Changes to a helical minibinder for a Thermincola GDSL lipolytic protein

The starting design is a 63-residue minibinder, two helices joined by a loop, and modelling finds no settled position for it on its target, a lipolytic protein of the G-D-S-L family from Thermincola. All structures here are computed, and every verdict on binding is a prediction drawn from a modelled interface, with nothing measured.

Target sequence: MKLVCFGDSITYGFPYGPDASWVKYTGEHLGLETVNAGENGDTSFDLLRRVQKDVILENPRYTFIMIGTNDADLGLDVTAYAQNVAKIVEMLEGASITTLIGLPIPSADSYLEKRLAPYRSFLTGFALQKGLSYLDFSPVMLDKNNRCRTEYYLDDVHPSADGYRAMGKLAVDFLKKVLRSSNGEIAP

Starting design: MRELERLMREFKKEMAEKEQEFYEKYRGSNPSEEEYKRGFRELQREMQRIRRRLRRALEELRR

Predicted complex (target, then binder):
């Protein structure tokens, strides 16, 4: 069973690279074939442009999409962001690939968080309407005061190596539930 | 919207070049954790400057 993880630098595992990404951790712990399709600096426009080449041609069972941090940083309107995400999901559905949605992770940059909030709201509503599973990393990335855990971040945005591992642990738990549902149990 | 996409791609390329310079500076070296984090913060400051330029350009394009 193949999983493509489709996203930006936080999927890629920047600055450490794919060997330190939560994607690799998840694949190893579940015995899954994973493809890290993270690209530093990518927006939803970039993902739409490359979804055929980097996801559909890989023919995965599942694709985990996490995108929006760079869109928000550039001030992309939520309507344009939503249209791009919806089109990507439509293309994956047409290829019989099940989409899993990752909410953009928390950041310590207030400019960024103001713009990410509408994206996260769109993503959760969209996922529920389409019957798609989604993963929110905030329970492991935020402390009790809803601030980014200093041990899990290198800067305001990018996870540390420990942060990527913490994300991986949560992603393992999420995917176990998804895989159990595909084996005859349906979960929301 | 084509001008928006082209502009975002141009600045993404500039940012990617800065990221590559950072990676090459530390490839095969053994910097202390403090040295590495300091270098990463310097990269982040350069990237913020580039992003601020892009934001201004995008606002001008919308006018």
């Amino acid at each position: 069973m193949k999983l493509v993880c489709f996203g930006d630098s936080i999927t890629y595992g920047f600055p450490y690279g794919p060997d330190a990404s939560w994607v690799k951790y998840t694949g190893e712990h579940l015995g899954l074939e994973t493809v890290n399709a993270g690209e530093n600096g990518d927006t939803s426009f970039d993902l739409l442009r490359r979804v055929q080449k980097d996801v559909i041609l890989e023919n995965p069972r599942y694709t985990f999409i996490m995108i929006g941090t760079n869109d928000a940083d550039l001030g992309l309107d939520v309507t344009a962001y939503a249209q791009n995400v919806a089109k990507i999901v439509e293309m994956l559905e047409g290829a019989s690939i099940t989409t899993l949605i990752g909410l953009p992770i928390p950041s310590a940059d207030s400019y960024l968080e103001k713009r990410l909030a509408p994206y996260r709201s769109f993503l959760t509503g969209f996922a529920l309407q389409k019957g798609l599973s989604y993963l929110d990393f905030s329970p492991v990335m935020l402390d009790k005061n809803n601030r980014c855990r200093t041990e899990y971040y290198l800067d305001d945005v990018h996870p540390s190596a420990d942060g990527y591992r913490a994300m991986g642990k949560l992603a393992v738990d999420f995917l176990k539930k998804v895989l159990r549902s595909s084996n005859g149990e349906i979960a929301p | 919207m084509r001008e928006l996409e082209r502009l975002m791609r141009e600045f993404k390329k500039e940012m990617a070049e800065k990221e590559q310079e950072f990676y090459e500076k530390y490839r095969g070296s053994n910097p202390s954790e403090e040295e590495y984090k300091r270098g990463f913060r310097e990269l982040q400051r350069e990237m913020q400057r580039i992003r601020r330029r892009l934001r201004r350009a995008l606002e001008e394009l919308r006018r």

Each candidate makes one or more changes to the working design, the best binder so far, and is compared with it.

Candidate 1. Lysine 12 changes to asparagine, phenylalanine 40 to leucine and glutamine 44 to arginine. Predicted binding is weaker than that of the starting design. Neither version docks convincingly, so contacts cannot explain the difference. The changes are dropped.

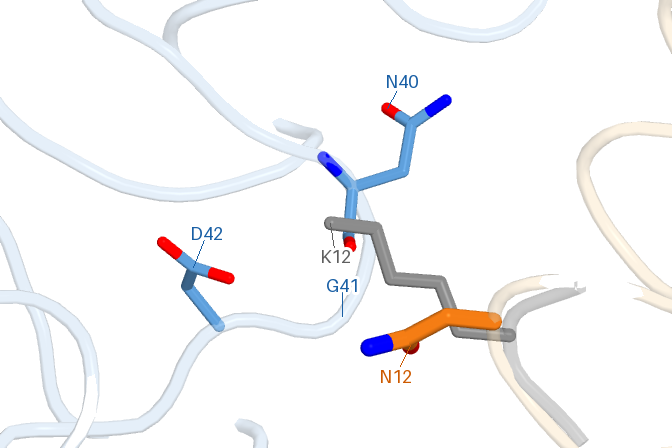
Lysine 12 to asparagine near target Asn40, Gly41 and Asp42, with the old binder laid onto the new pose, the old side chain gray, the new one orange and target residues blue. In every panel, a dashed line is a polar contact in that particular model; the text follows the consensus of the predictions, so the two can differ.

Candidate 2. Phenylalanine 22 changes to tyrosine, and the model suggests a looser binder. This adds a hydroxyl to a ring on the first helix, but with the pose still uncertain, its surroundings are unknown. Phe22 stays.

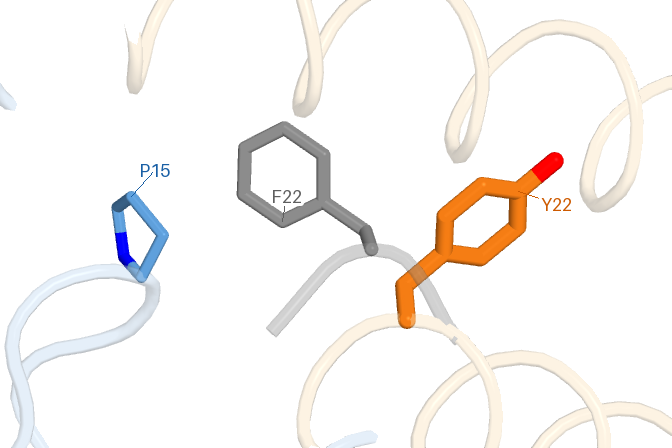
Phenylalanine 22 to tyrosine, beside target Pro15.

Candidate 3. Methionine 8 to leucine, arginine 27 to valine and tyrosine 36 to phenylalanine are predicted to make a better binder. A well-defined pose appears. On the first helix, Leu8 rests against target Phe45 and Val27 grazes target Pro15; on the second, Phe36 lies against target Pro15 and Tyr16. Nonpolar side chains plausibly suit these exposed rings, though no one change can take the credit. This becomes the working design.

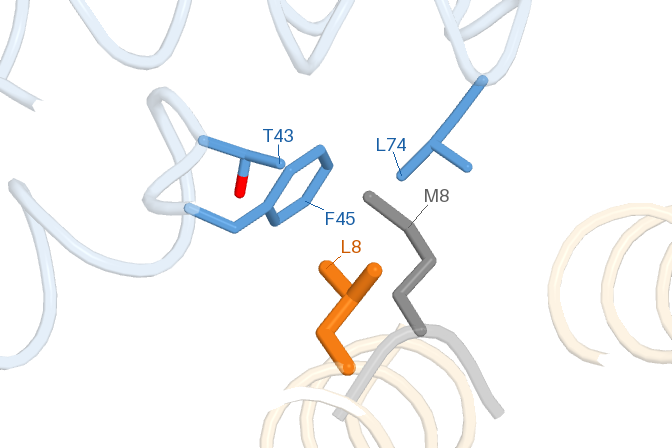
Methionine 8 to leucine, with target Thr43, Phe45 and Leu74.

Candidate 4. With phenylalanine 40 changed to aspartate, computed binding is far weaker than that of the working design. The ring on the second helix nestles among the target's loop residues Phe14, Pro15, Leu154, Asp155 and His158, and without it the pose becomes unreliable. Aspartate probably fails to fill that space and brings negative charge toward target Asp155. Phe40 is retained.

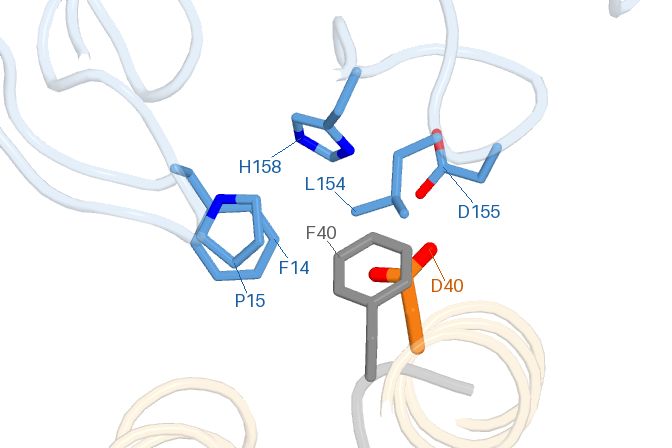
Phenylalanine 40 to aspartate, among target Phe14, Pro15, Leu154, Asp155 and His158.

Candidate 5. Lysine 12 changes to asparagine, lysine 37 to leucine and leucine 43 to arginine. The binder is likely much looser, according to the model. In the working design, Lys12 forms salt bridges with target Glu39 and Asp42, Leu43 leans on target Phe14, and Lys37 has no consistent partner. The candidate has no clear placement, which could reflect the lost charge pairing, the new charge at a nonpolar contact, or both. It is set aside.

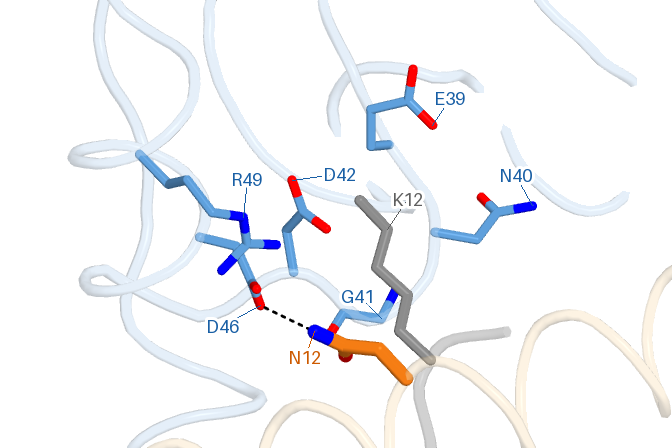
Lysine 12 to asparagine, with target Glu39, Asp42, Asp46 and Arg49.

Candidate 6. Lysine 12 to arginine is predicted to leave a poorer binder. The charge is preserved, yet the docking becomes uncertain. Lys12 reaches the target's acids while lying close to its Arg49 and Arg50, so the bulkier head of arginine may fit this mixed patch less well. Positive charge alone seems insufficient, and lysine stays.

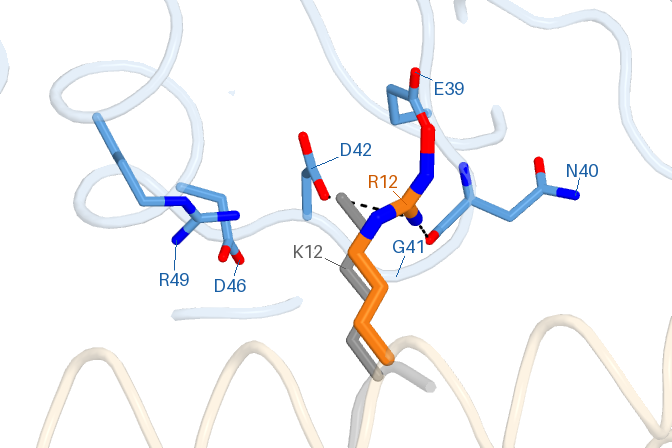
Lysine 12 to arginine, with target Glu39, Asp42, Asp46 and Arg49.

Candidate 7. When lysine 12 changes to phenylalanine, tyrosine 23 to arginine and leucine 54 to methionine, predicted binding is far weaker. No dependable pose remains to support the salt bridges of Lys12, the light touch of Tyr23 around target Phe14 and Pro15, or the contact of Leu54 with target Leu74. A ring cannot pair with acids as lysine does, though the other changes may contribute. None is kept.

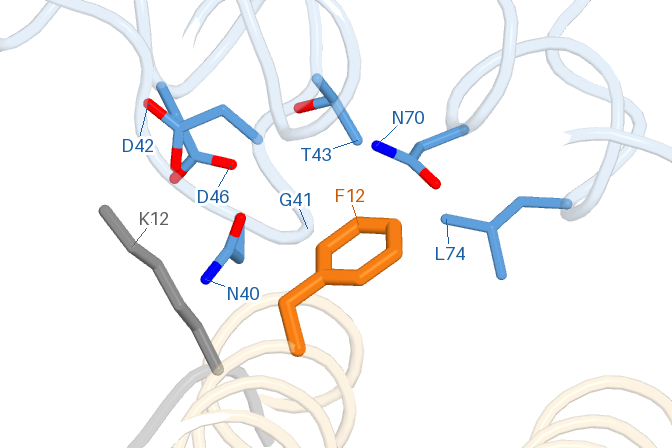
Lysine 12 to phenylalanine, with target Gly41, Asp42 and Asp46.

Candidate 8. Leucine 8 changes back to methionine and arginine 51 to isoleucine, giving what is modelled as a looser binder. Met8 does not hold the contact with target Phe45, and the binder's Leu4 and Glu5 also leave that ring. Ile51, on the second helix, only brushes target Asp73, where arginine forms a salt bridge. Binder Lys12 trades target Glu39 for Asp46. Either change could account for the decline, and both are dropped.

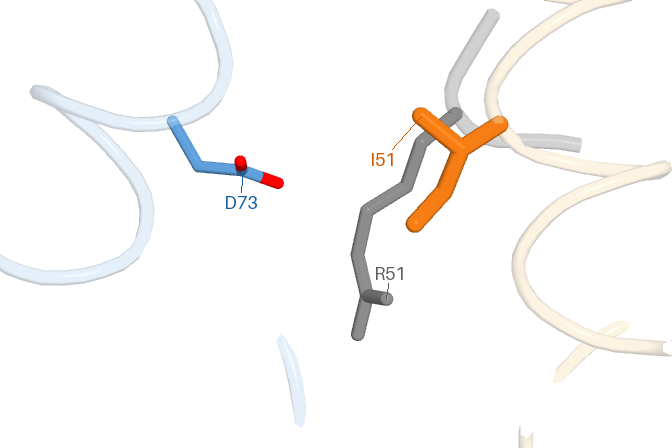
Arginine 51 to isoleucine, beside target Asp73.

Candidate 9. Leucine 4 to isoleucine, leucine 8 to methionine and lysine 12 to arginine are expected to make a poorer binder. Both leucines lie against target Phe45 and the lysine pairs with target acids, whereas the candidate cannot be placed with confidence. Arg12 alone has the same effect in candidate 6, so this says little about the other two changes. The working design stands.

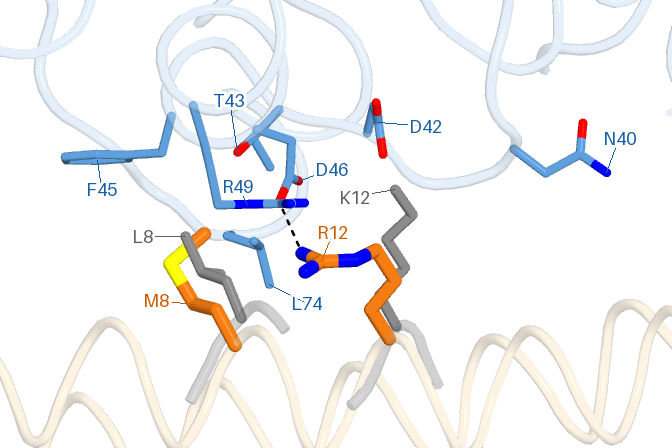
Lysine 12 to arginine and leucine 8 to methionine, with target Asp42, Phe45, Asp46 and Arg49.

Candidate 10. With lysine 37 changed to arginine and phenylalanine 40 to tyrosine, computed binding is stronger. Tyr40 keeps the ring against target Phe14, Pro15, Leu154 and Asp155 and adds hydrogen bonds to Asp155 and His158. Arg37 only skims target Tyr153 and Leu154, so the tyrosine is the likelier cause, although it is not tested alone. Elsewhere, binder Lys12 gains a salt bridge to target Asp46, binder Arg62 hydrogen-bonds to the backbone of target Gly75, and binder Glu5 slips off target Phe45. Both changes carry forward.

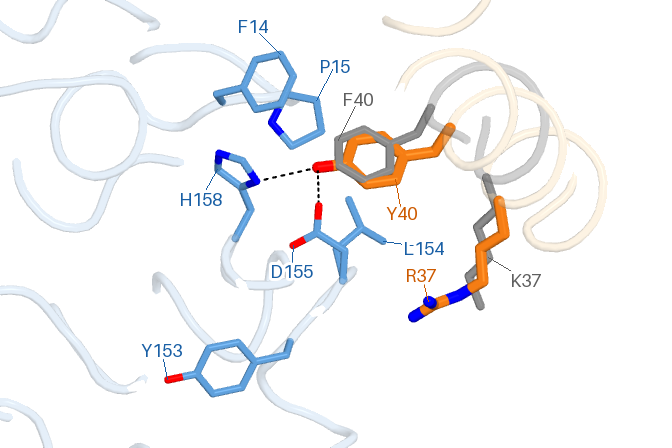
Phenylalanine 40 to tyrosine and lysine 37 to arginine, with target Phe14, Tyr153, Leu154, Asp155 and His158.

Candidate 11. Glutamine 44 changes to methionine and methionine 47 to lysine, and the model points to a tighter binder. Gln44 hardly meets target Phe14 and Asp155, while Met44 settles onto Phe14, as a flexible nonpolar chain readily can. Lys47 adds a faint touch on that ring, and binder Arg9 now lies against the like-charged target Arg49. The methionine packing may explain the gain, but it is not isolated. Both changes are kept.

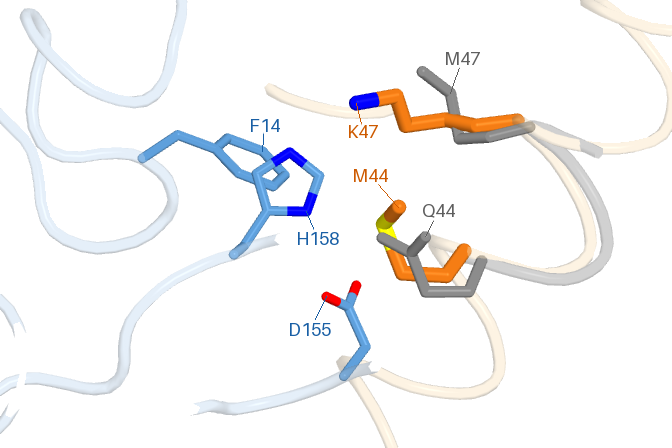
Glutamine 44 to methionine and methionine 47 to lysine, with target Phe14, Asp155 and His158.

Candidate 12. Leucine 4 to methionine, glutamate 5 to leucine and glycine 28 to lysine are predicted to improve the binder. Positions 4 and 5 touch target Phe45 both before and after, and loop position 28 stays free of lasting contact. Leucine may be a better neighbour for the ring than charged glutamate, but the contacts themselves do not explain the gain. All three join the working design.

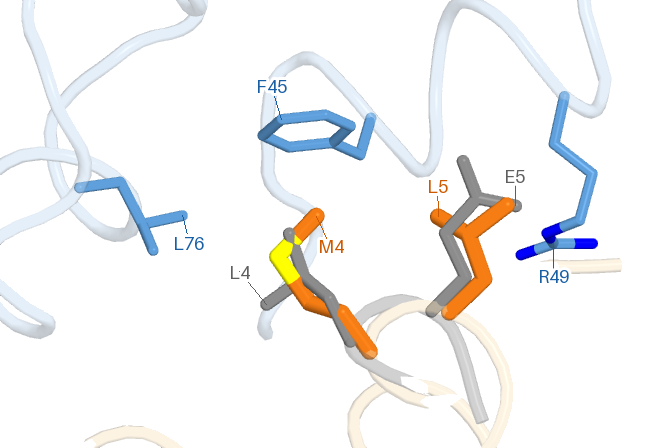
Leucine 4 to methionine and glutamate 5 to leucine, with target Phe45, Arg49 and Leu76.

Candidate 13. For glutamate 19 to aspartate, predicted binding is on par with that of the working design. The shorter acid, on the first helix, keeps the hydrogen bond to target Asn40 and the packing on target Phe14, but no longer packs against Asn40. Binder Leu8 and Val27 pick up contacts with target Phe45 and Tyr16, respectively. Either length appears workable, and Glu19 remains.

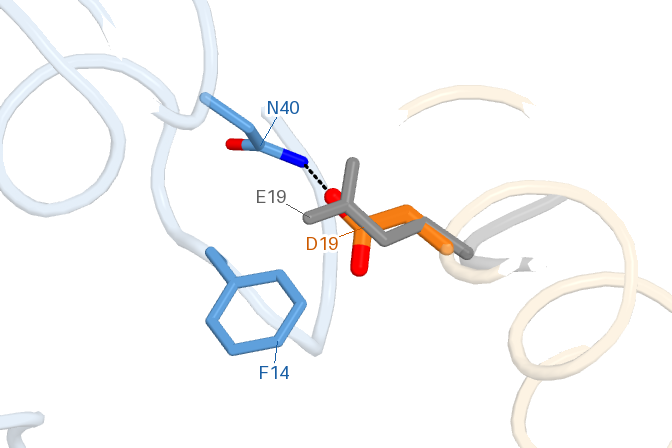
Glutamate 19 to aspartate, with target Phe14 and Asn40.

Candidate 14. Lysine 18 changes to histidine, and the binder is likely tighter, by the model's estimate. Neither side chain on this part of the first helix engages the target consistently, so the contacts offer no explanation. His18 is adopted.

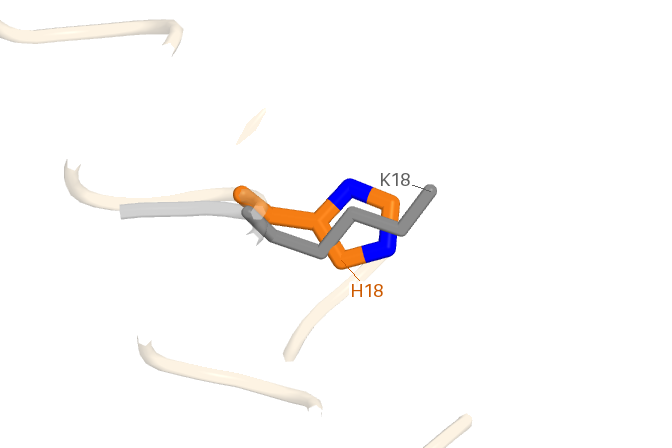
Lysine 18 to histidine, with no target residue close enough to be drawn.

Candidate 15. Arginine 9 to glutamate, tyrosine 23 to phenylalanine and proline 31 to alanine are predicted to yield a better binder. Glu9 replaces a like-charge encounter with target Arg49 by a salt bridge. Phe23 sits against target Tyr16, where tyrosine only grazes Pro15 and Tyr16, and binder Lys12 now packs against target Gly41. Loop position 31 has no regular contact in either form. The charge reversal and closer packing are both plausible causes, and all three changes carry forward.

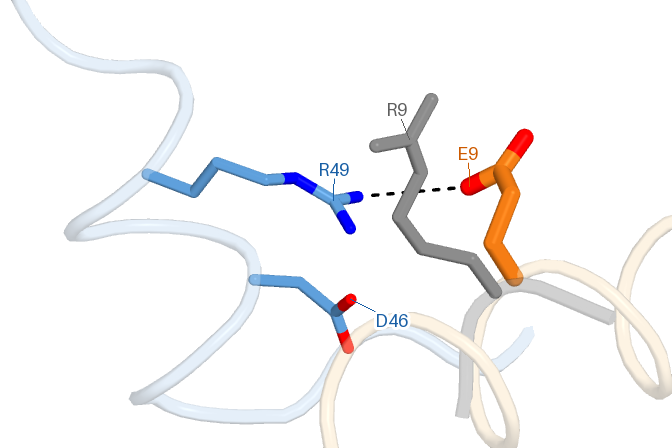
Arginine 9 to glutamate, with target Asp46 and Arg49.

Candidate 16. With glutamate 9 changed to glutamine, lysine 12 to asparagine and glutamate 19 to alanine, computed binding is far weaker. Gln9 and Asn12 still touch target Arg49 and Gly41, respectively, but the salt bridges to target Arg49, Asp42 and Asp46 are gone. Ala19 loses the hydrogen bond to target Asn40 and scarcely reaches Phe14. Binder Arg51 gains some packing on target Asp73, but the combined polar losses probably outweigh it. The changes are dropped.

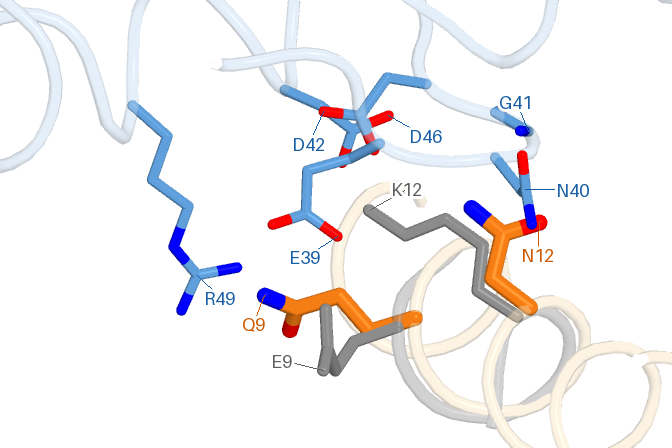
Lysine 12 to asparagine and glutamate 9 to glutamine, with target Gly41, Asp42, Asp46 and Arg49.

Candidate 17. Phenylalanine 23 changes to tryptophan, leucine 43 to asparagine and arginine 51 to lysine, and the model indicates a much looser binder. Trp23 exchanges packing on target Tyr16 for a hydrogen bond to its backbone, Asn43 all but loses target Phe14, and Lys51 preserves the salt bridge to target Asp73. Binder Phe36 gains contact with target Pro15, while binder Lys12 stops packing on target Gly41. Lost nonpolar packing is a reasonable, unproven explanation. The candidate is set aside.

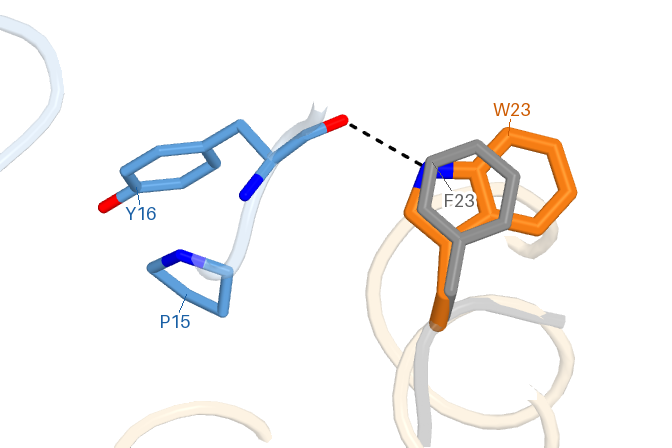
Phenylalanine 23 to tryptophan, with target Pro15 and Tyr16.

The best design overall is candidate 15, which includes the changes from candidates 3, 10, 11, 12 and 14. It has a confidently modelled interface and is predicted to bind far better than the starting design.

Final design: MREMLRLLEEFKKEMAEHEQEFFEKYVKSNASEEEFRRGYRELMREKQRIRRRLRRALEELRR

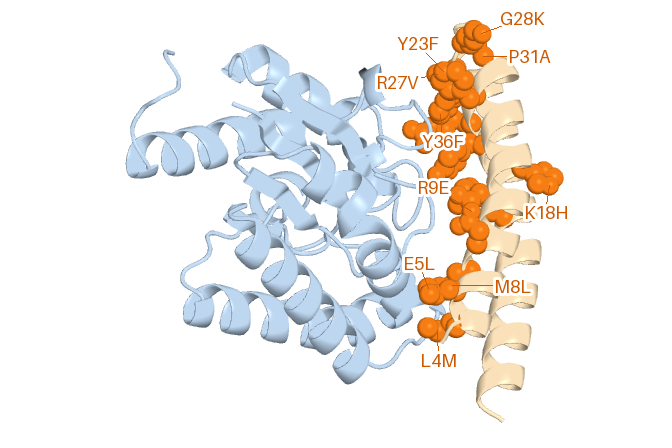
The whole final complex, with the target pale blue, the binder pale orange and side chains that differ from the start as orange spheres.

The predictions favor a binder that covers the target's exposed nonpolar side chains. At the target loop holding Phe14, Pro15 and Tyr16, that means rings at binder positions 22, 23, 36 and 40, with Leu43 and Met44 against Phe14. Tyrosine suits position 40, where it can also hydrogen-bond to target Asp155 and His158. Binder Met1, Met4 and Leu5 cover target Phe45, and binder Leu54 and Leu58 cover target Leu74. Leu8 arrives with the first clear pose, though it is not among the final contacts.

Around this packing, the predictions favor matched polar partners: lysine at binder position 12 for target Asp42 and Asp46, glutamate at 9 for target Arg49, either acid at 19 for target Asn40, and positive side chains at 51 and 55 for target Asp73. The clearest things to avoid, each tested alone, are aspartate at 40, arginine at 12 and, at least in the starting design, tyrosine at 22. Neutral residues at 12, polar or charged residues at 43 and tryptophan at 23 also appear only in candidates predicted to bind less well, though always alongside other changes.